Side-chain requirements for a minibinder against a heat shock protein

The site on this heat shock protein poses a mixed chemical problem. It is largely β-strand, with backbone groups that need hydrogen-bond partners, a surface of small, polar and hydrophobic residues, and positively charged side chains at its margins. A binder has to cover this surface without burying polar groups unpaired. All structures and binding outcomes described here come from computational prediction, and none has been measured experimentally.

The target sequence is MKKLAAVSLISLALAGCVNPGKASVQTEQLENHRFVLENVDGKAVKGGKTQPEIRFSAQPNISLINNIVVSGTMCNGFNGQGKLSEGELTVKTLAMTRKLCTEPQLNELDQTIADMLRAGAQVDLTEDQLTLATANKTLMFKRVE

The starting binder, of 87 residues, is SEEQYRMIRFMLQMAANLATQHARQDYGEIESATLNADVPPDDDSDSGVIRATVYITDADGNLHIYDLILTYDDGDDPDYSVEIYEQ

In the model, the binder's fourth strand pairs with the target's backbone at Lys92, Leu94, Met96 and Arg98, while its first helix lies across the adjoining surface. Each mutant is made from the working design, the best so far, and compared with it. Initially this is the starting binder. Mutations are always in the binder.

The first mutation is aspartate 77 to glutamate, in a loop where the aspartate rests against target Lys92 and forms a salt bridge with it. Binding is predicted to weaken greatly. The glutamate keeps the salt bridge but loses the packing, which suggests that reach matters here as well as charge.

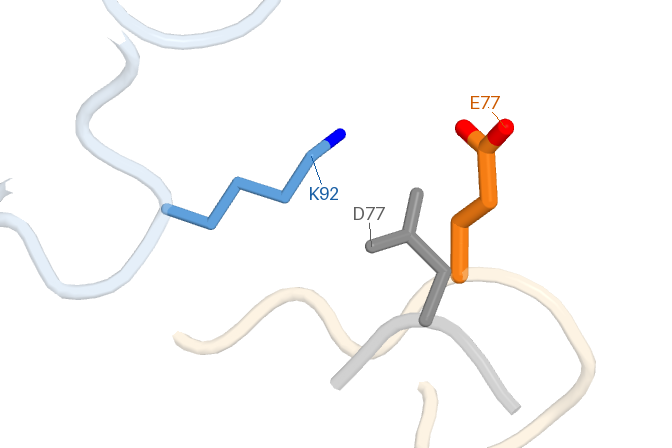
Aspartate 77 to glutamate beside Lys92, with the old side chain gray, the new one orange and target residues blue. Only one of the repeated predictions is pictured each time, with dashes for its possible hydrogen bonds; the description keeps to bonds found in a majority of the models.

In the first helix, methionine 11 to tryptophan replaces a side chain that lies against target Thr93 and Leu94. The mutant is predicted to weaken binding severely, and the model cannot place it reliably on the target. A rigid indole may not fit where a flexible, unbranched chain does.

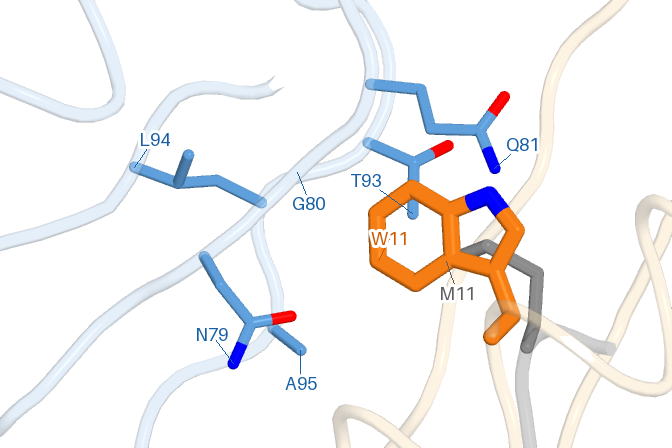
Methionine 11 to tryptophan, with target Asn79, Gly80, Gln81, Thr93, Leu94 and Ala95.

Proline 78 to arginine alters a loop residue that only grazes target Lys92. A large weakening of binding is predicted. The arginine brushes the target's Ile65, Lys92 and Thr93, and binder Asp77 loses its salt bridge to Lys92. The proline probably holds the loop in shape, and a positive charge near the lysine may add repulsion.

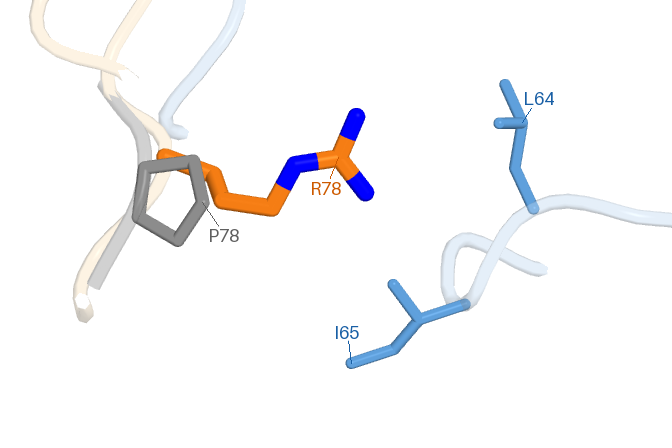
Proline 78 to arginine, with target Leu64 and Ile65.

Methionine 14 to leucine changes a helix residue that covers target Asn79 and Gly80. This is predicted to weaken binding. Leucine retains Asn79 but not Gly80, so the longer methionine seems better able to fill the space over a residue with no side chain.

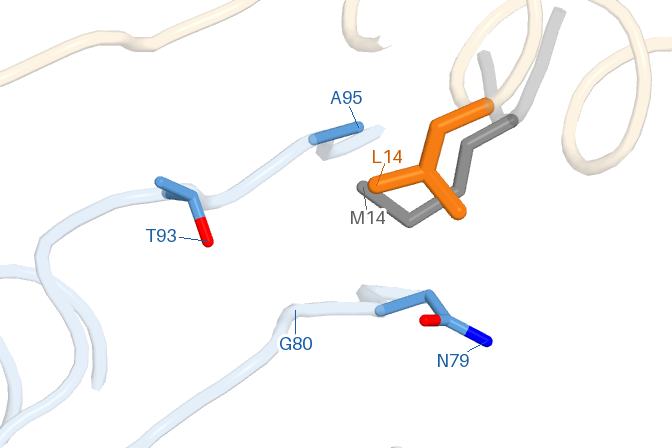
Methionine 14 to leucine, with target Asn79, Gly80, Thr93 and Ala95.

On the fourth strand, glutamate 83 to tyrosine replaces a residue that both packs against target Arg98 and pairs with its charge. The mutation is predicted to weaken binding. The ring contacts the target's Met96 and Arg98, but the salt bridge is gone and binder Ile84 no longer packs against Met96. Aromatic contact apparently does not make up for these losses.

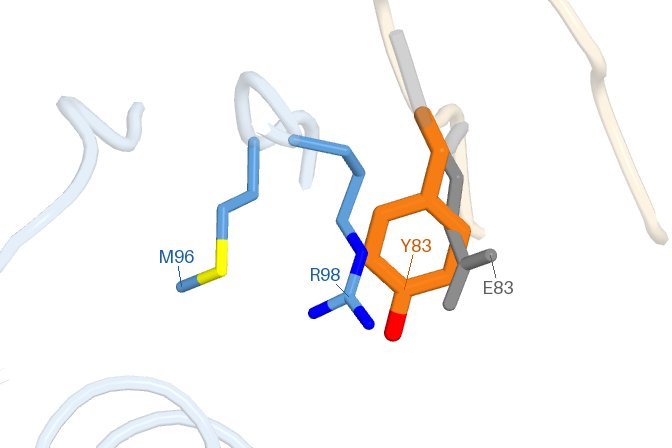
Glutamate 83 to tyrosine, with target Met96 and Arg98.

Phenylalanine 10 to glutamate removes a helix ring that meets target Ile62 and Gln81. Predicted binding stays about the same. The glutamate makes only glancing contact with Gln81, implying that the ring's packing contributes little.

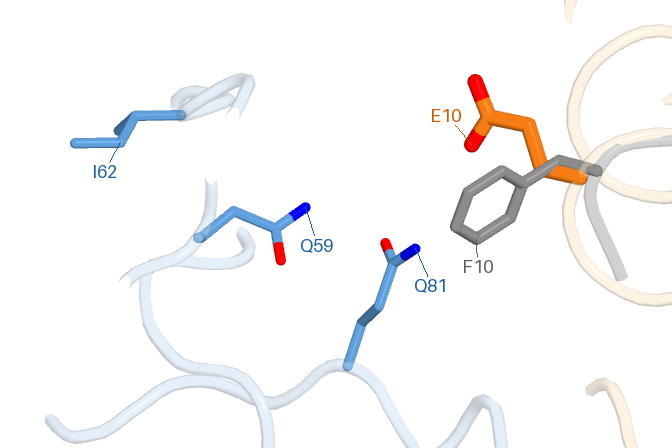
Phenylalanine 10 to glutamate, with target Gln59, Ile62 and Gln81.

Alanine 15 to glutamate concerns a helix position in faint contact with target Ala95. Binding is predicted to weaken sharply, and no dependable bound arrangement emerges. The alanine likely occupies a tight space, with neither room nor a partner for a carboxylate.

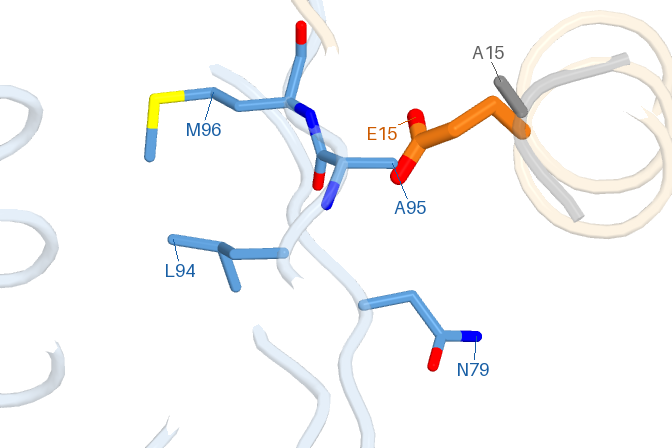
Alanine 15 to glutamate, overlaid on the working design's pose, with target Asn79, Leu94, Ala95 and Met96.

Phenylalanine 10 to valine returns to the ring that touches target Ile62 and Gln81. The prediction is essentially unchanged. Valine, like glutamate, just skims Gln81. Tolerance of both a charged and a small hydrophobic residue suggests that this position is peripheral.

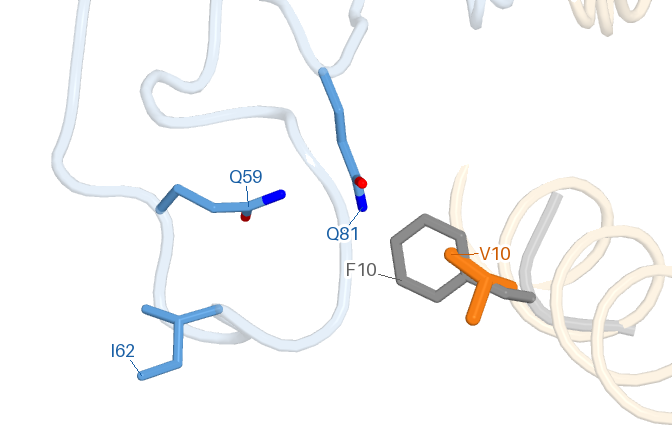
Phenylalanine 10 to valine, with target Gln59, Ile62 and Gln81.

Leucine 18 to glutamate affects a helix residue seated among the target's Gly77, Phe78, Ala95, Met96 and Thr97. It is predicted to weaken binding drastically, leaving the binder's placement uncertain. Leucine appears to form the hydrophobic center of the interface, where a charge would give up its water without finding a counter-charge.

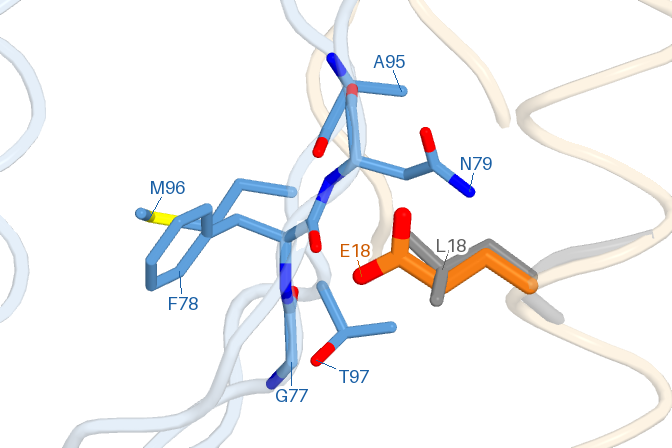
Leucine 18 to glutamate, overlaid on the working design's pose, with target Gly77, Phe78, Asn79, Ala95, Met96 and Thr97.

Methionine 11 to leucine revisits the contact with target Thr93 and Leu94. The mutant is predicted to weaken binding greatly. Leucine keeps both contacts and adds target Ala95. Elsewhere, binder Asp79 gains packing against target Arg118, while binder Glu83 loses its salt bridge to target Arg98. The local contacts do not explain so large a loss, but together with tryptophan the result suggests a need for methionine's slender, adaptable shape.

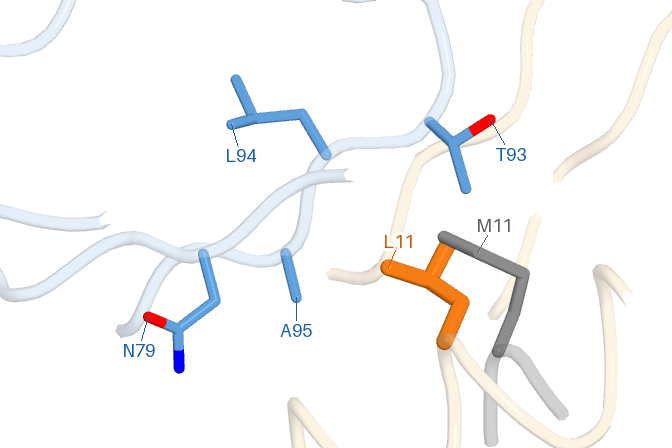
Methionine 11 to leucine, with target Asn79, Thr93, Leu94 and Ala95.

Aspartate 79 to proline changes a fourth-strand residue that leans on target Lys92 and forms a salt bridge with target Arg118. Binding is predicted to weaken severely, with no trustworthy model of the complex. Proline removes the charge and restricts the backbone beside the paired stretch of strand, and either effect could be responsible.

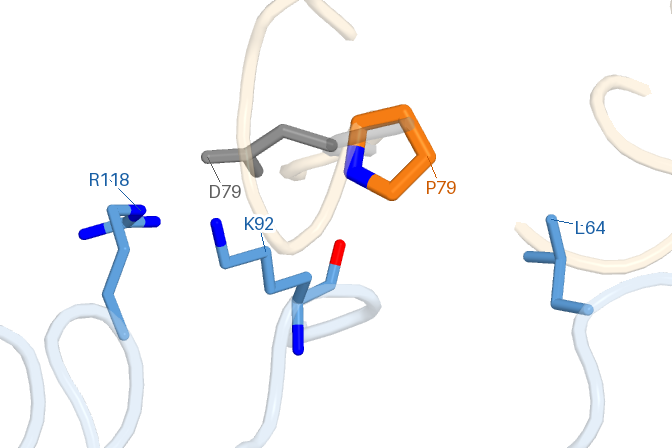
Aspartate 79 to proline, overlaid on the working design's pose, with target Leu64, Lys92 and Arg118.

Tyrosine 80 to isoleucine replaces a residue that touches target Thr93 and hydrogen-bonds, backbone to backbone, with target Lys92 and Leu94. Little change in binding is predicted. Isoleucine preserves all these interactions, while binder Met14 exchanges its packing on target Gly80 for a backbone hydrogen bond to target Asn79. The position seems to act mainly through its backbone, which a strand-favoring isoleucine supports equally well.

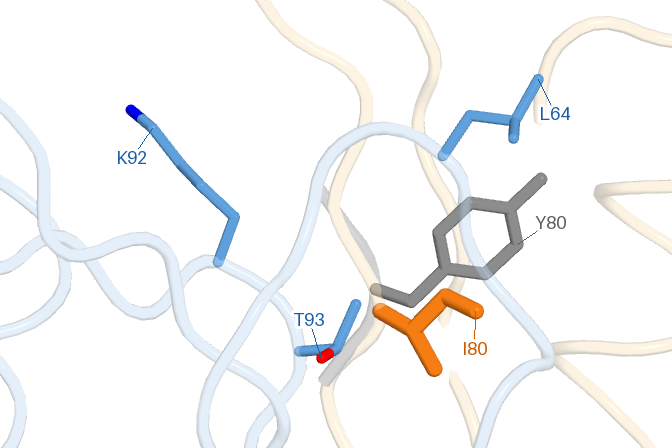
Tyrosine 80 to isoleucine, with target Leu64, Lys92 and Thr93.

Further along the strand, tyrosine 85 to histidine exchanges a ring that lies against target Arg98. This is predicted to weaken binding greatly, and the model settles on no reliable docking. The smaller, more polar imidazole may be a poor substitute for tyrosine's cation–π contact with arginine.

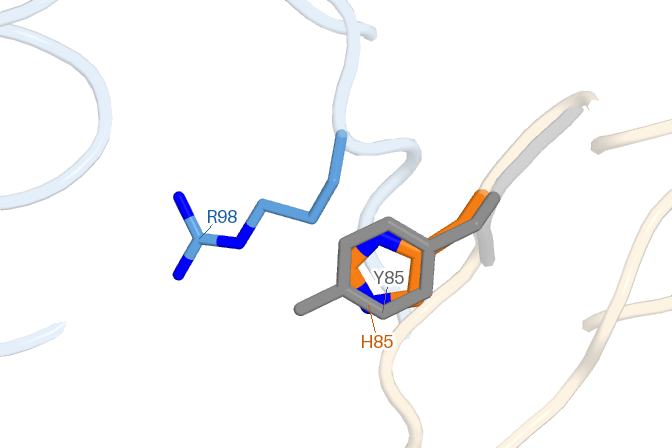
Tyrosine 85 to histidine, overlaid on the working design's pose, with target Arg98.

Tyrosine 85 to leucine alters the same contact with target Arg98. A large weakening is again predicted, and the bound geometry is again doubtful. Since neither a smaller ring nor an aliphatic chain substitutes, the broad aromatic face of tyrosine is probably what the arginine favors.

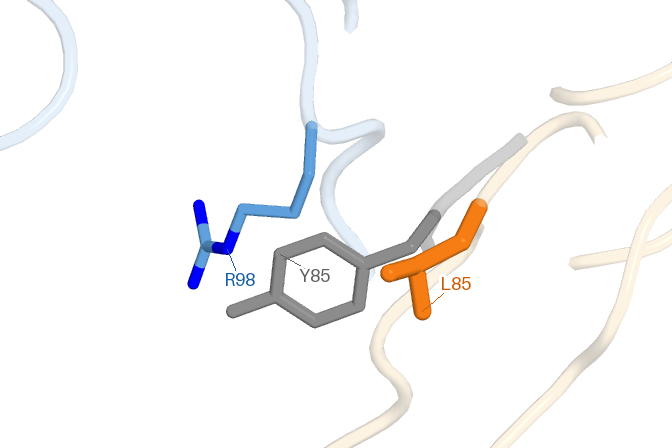
Tyrosine 85 to leucine, with target Arg98.

Up to this point the working design remains the starting binder. Glutamate 83 to aspartate shortens the side chain that packs and pairs with target Arg98. The mutation is predicted to strengthen binding, and this mutant becomes the working design. Aspartate keeps both interactions, so the contacts alone do not explain the gain. A shorter chain may hold the carboxylate in place with less loss of freedom, preserving the charge pair that tyrosine forfeits.

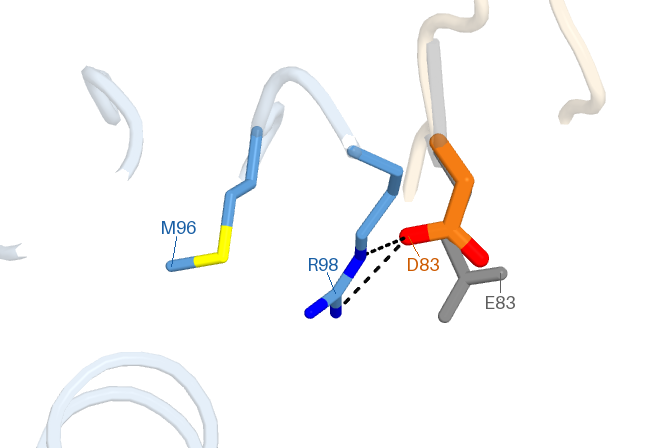
Glutamate 83 to aspartate, with target Met96 and Arg98.

With Asp83 in place, histidine 22 to asparagine changes a helix residue that rests on target Thr97. Binding is predicted to strengthen, and the mutation is carried forward. Asparagine makes the same contact, leaving the cause unclear, although a compact amide may sit more easily beside the polar threonine.

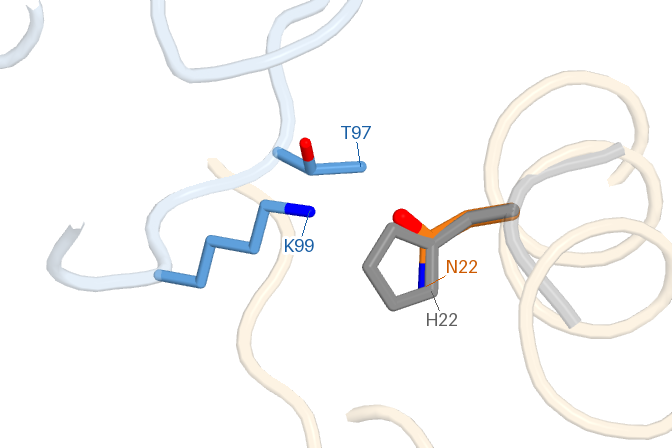
Histidine 22 to asparagine, with target Thr97 and Lys99.

The best design overall therefore combines glutamate 83 to aspartate with histidine 22 to asparagine. Its interface is modelled with confidence, and it is predicted to bind much more strongly than the starting binder.

Its sequence is SEEQYRMIRFMLQMAANLATQNARQDYGEIESATLNADVPPDDDSDSGVIRATVYITDADGNLHIYDLILTYDDGDDPDYSVDIYEQ

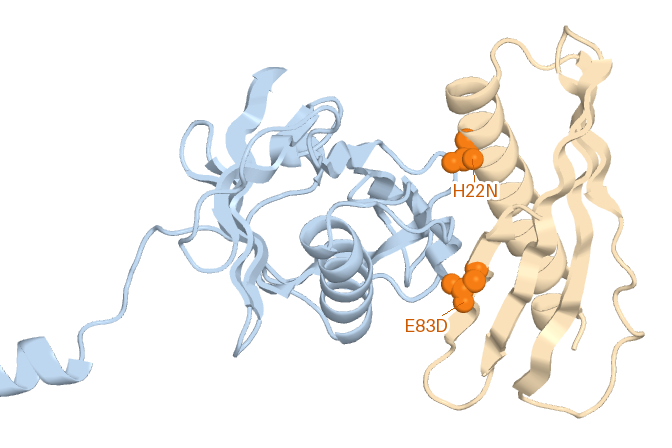
The final complex, with the target pale blue, the binder pale orange and the side chains that differ from the start as orange spheres.

The predictions favor a binder that pairs its strand with the target's backbone through Tyr80, Val82 and Ile84, and covers the adjoining surface with a closely fitted helix. That helix does best with hydrophobic Leu18, small Ala15, flexible Met11 and Met14, and compact, polar Asn22. Around the margins, the predictions favor short acidic residues, with binder Asp77, Asp79 and Asp83 facing target Lys92, Arg118 and Arg98 respectively. They also favor keeping binder Pro78 in the loop and binder Tyr85 against that same Arg98.

Binder position 10 tolerates glutamate or valine, and position 80 accepts isoleucine. The changes to avoid are charge at positions 15 and 18, bulky or branched replacements for the methionines, a longer acid at 77, arginine at 78, proline at 79, and loss of the carboxylate at 83 or the tyrosine ring at 85.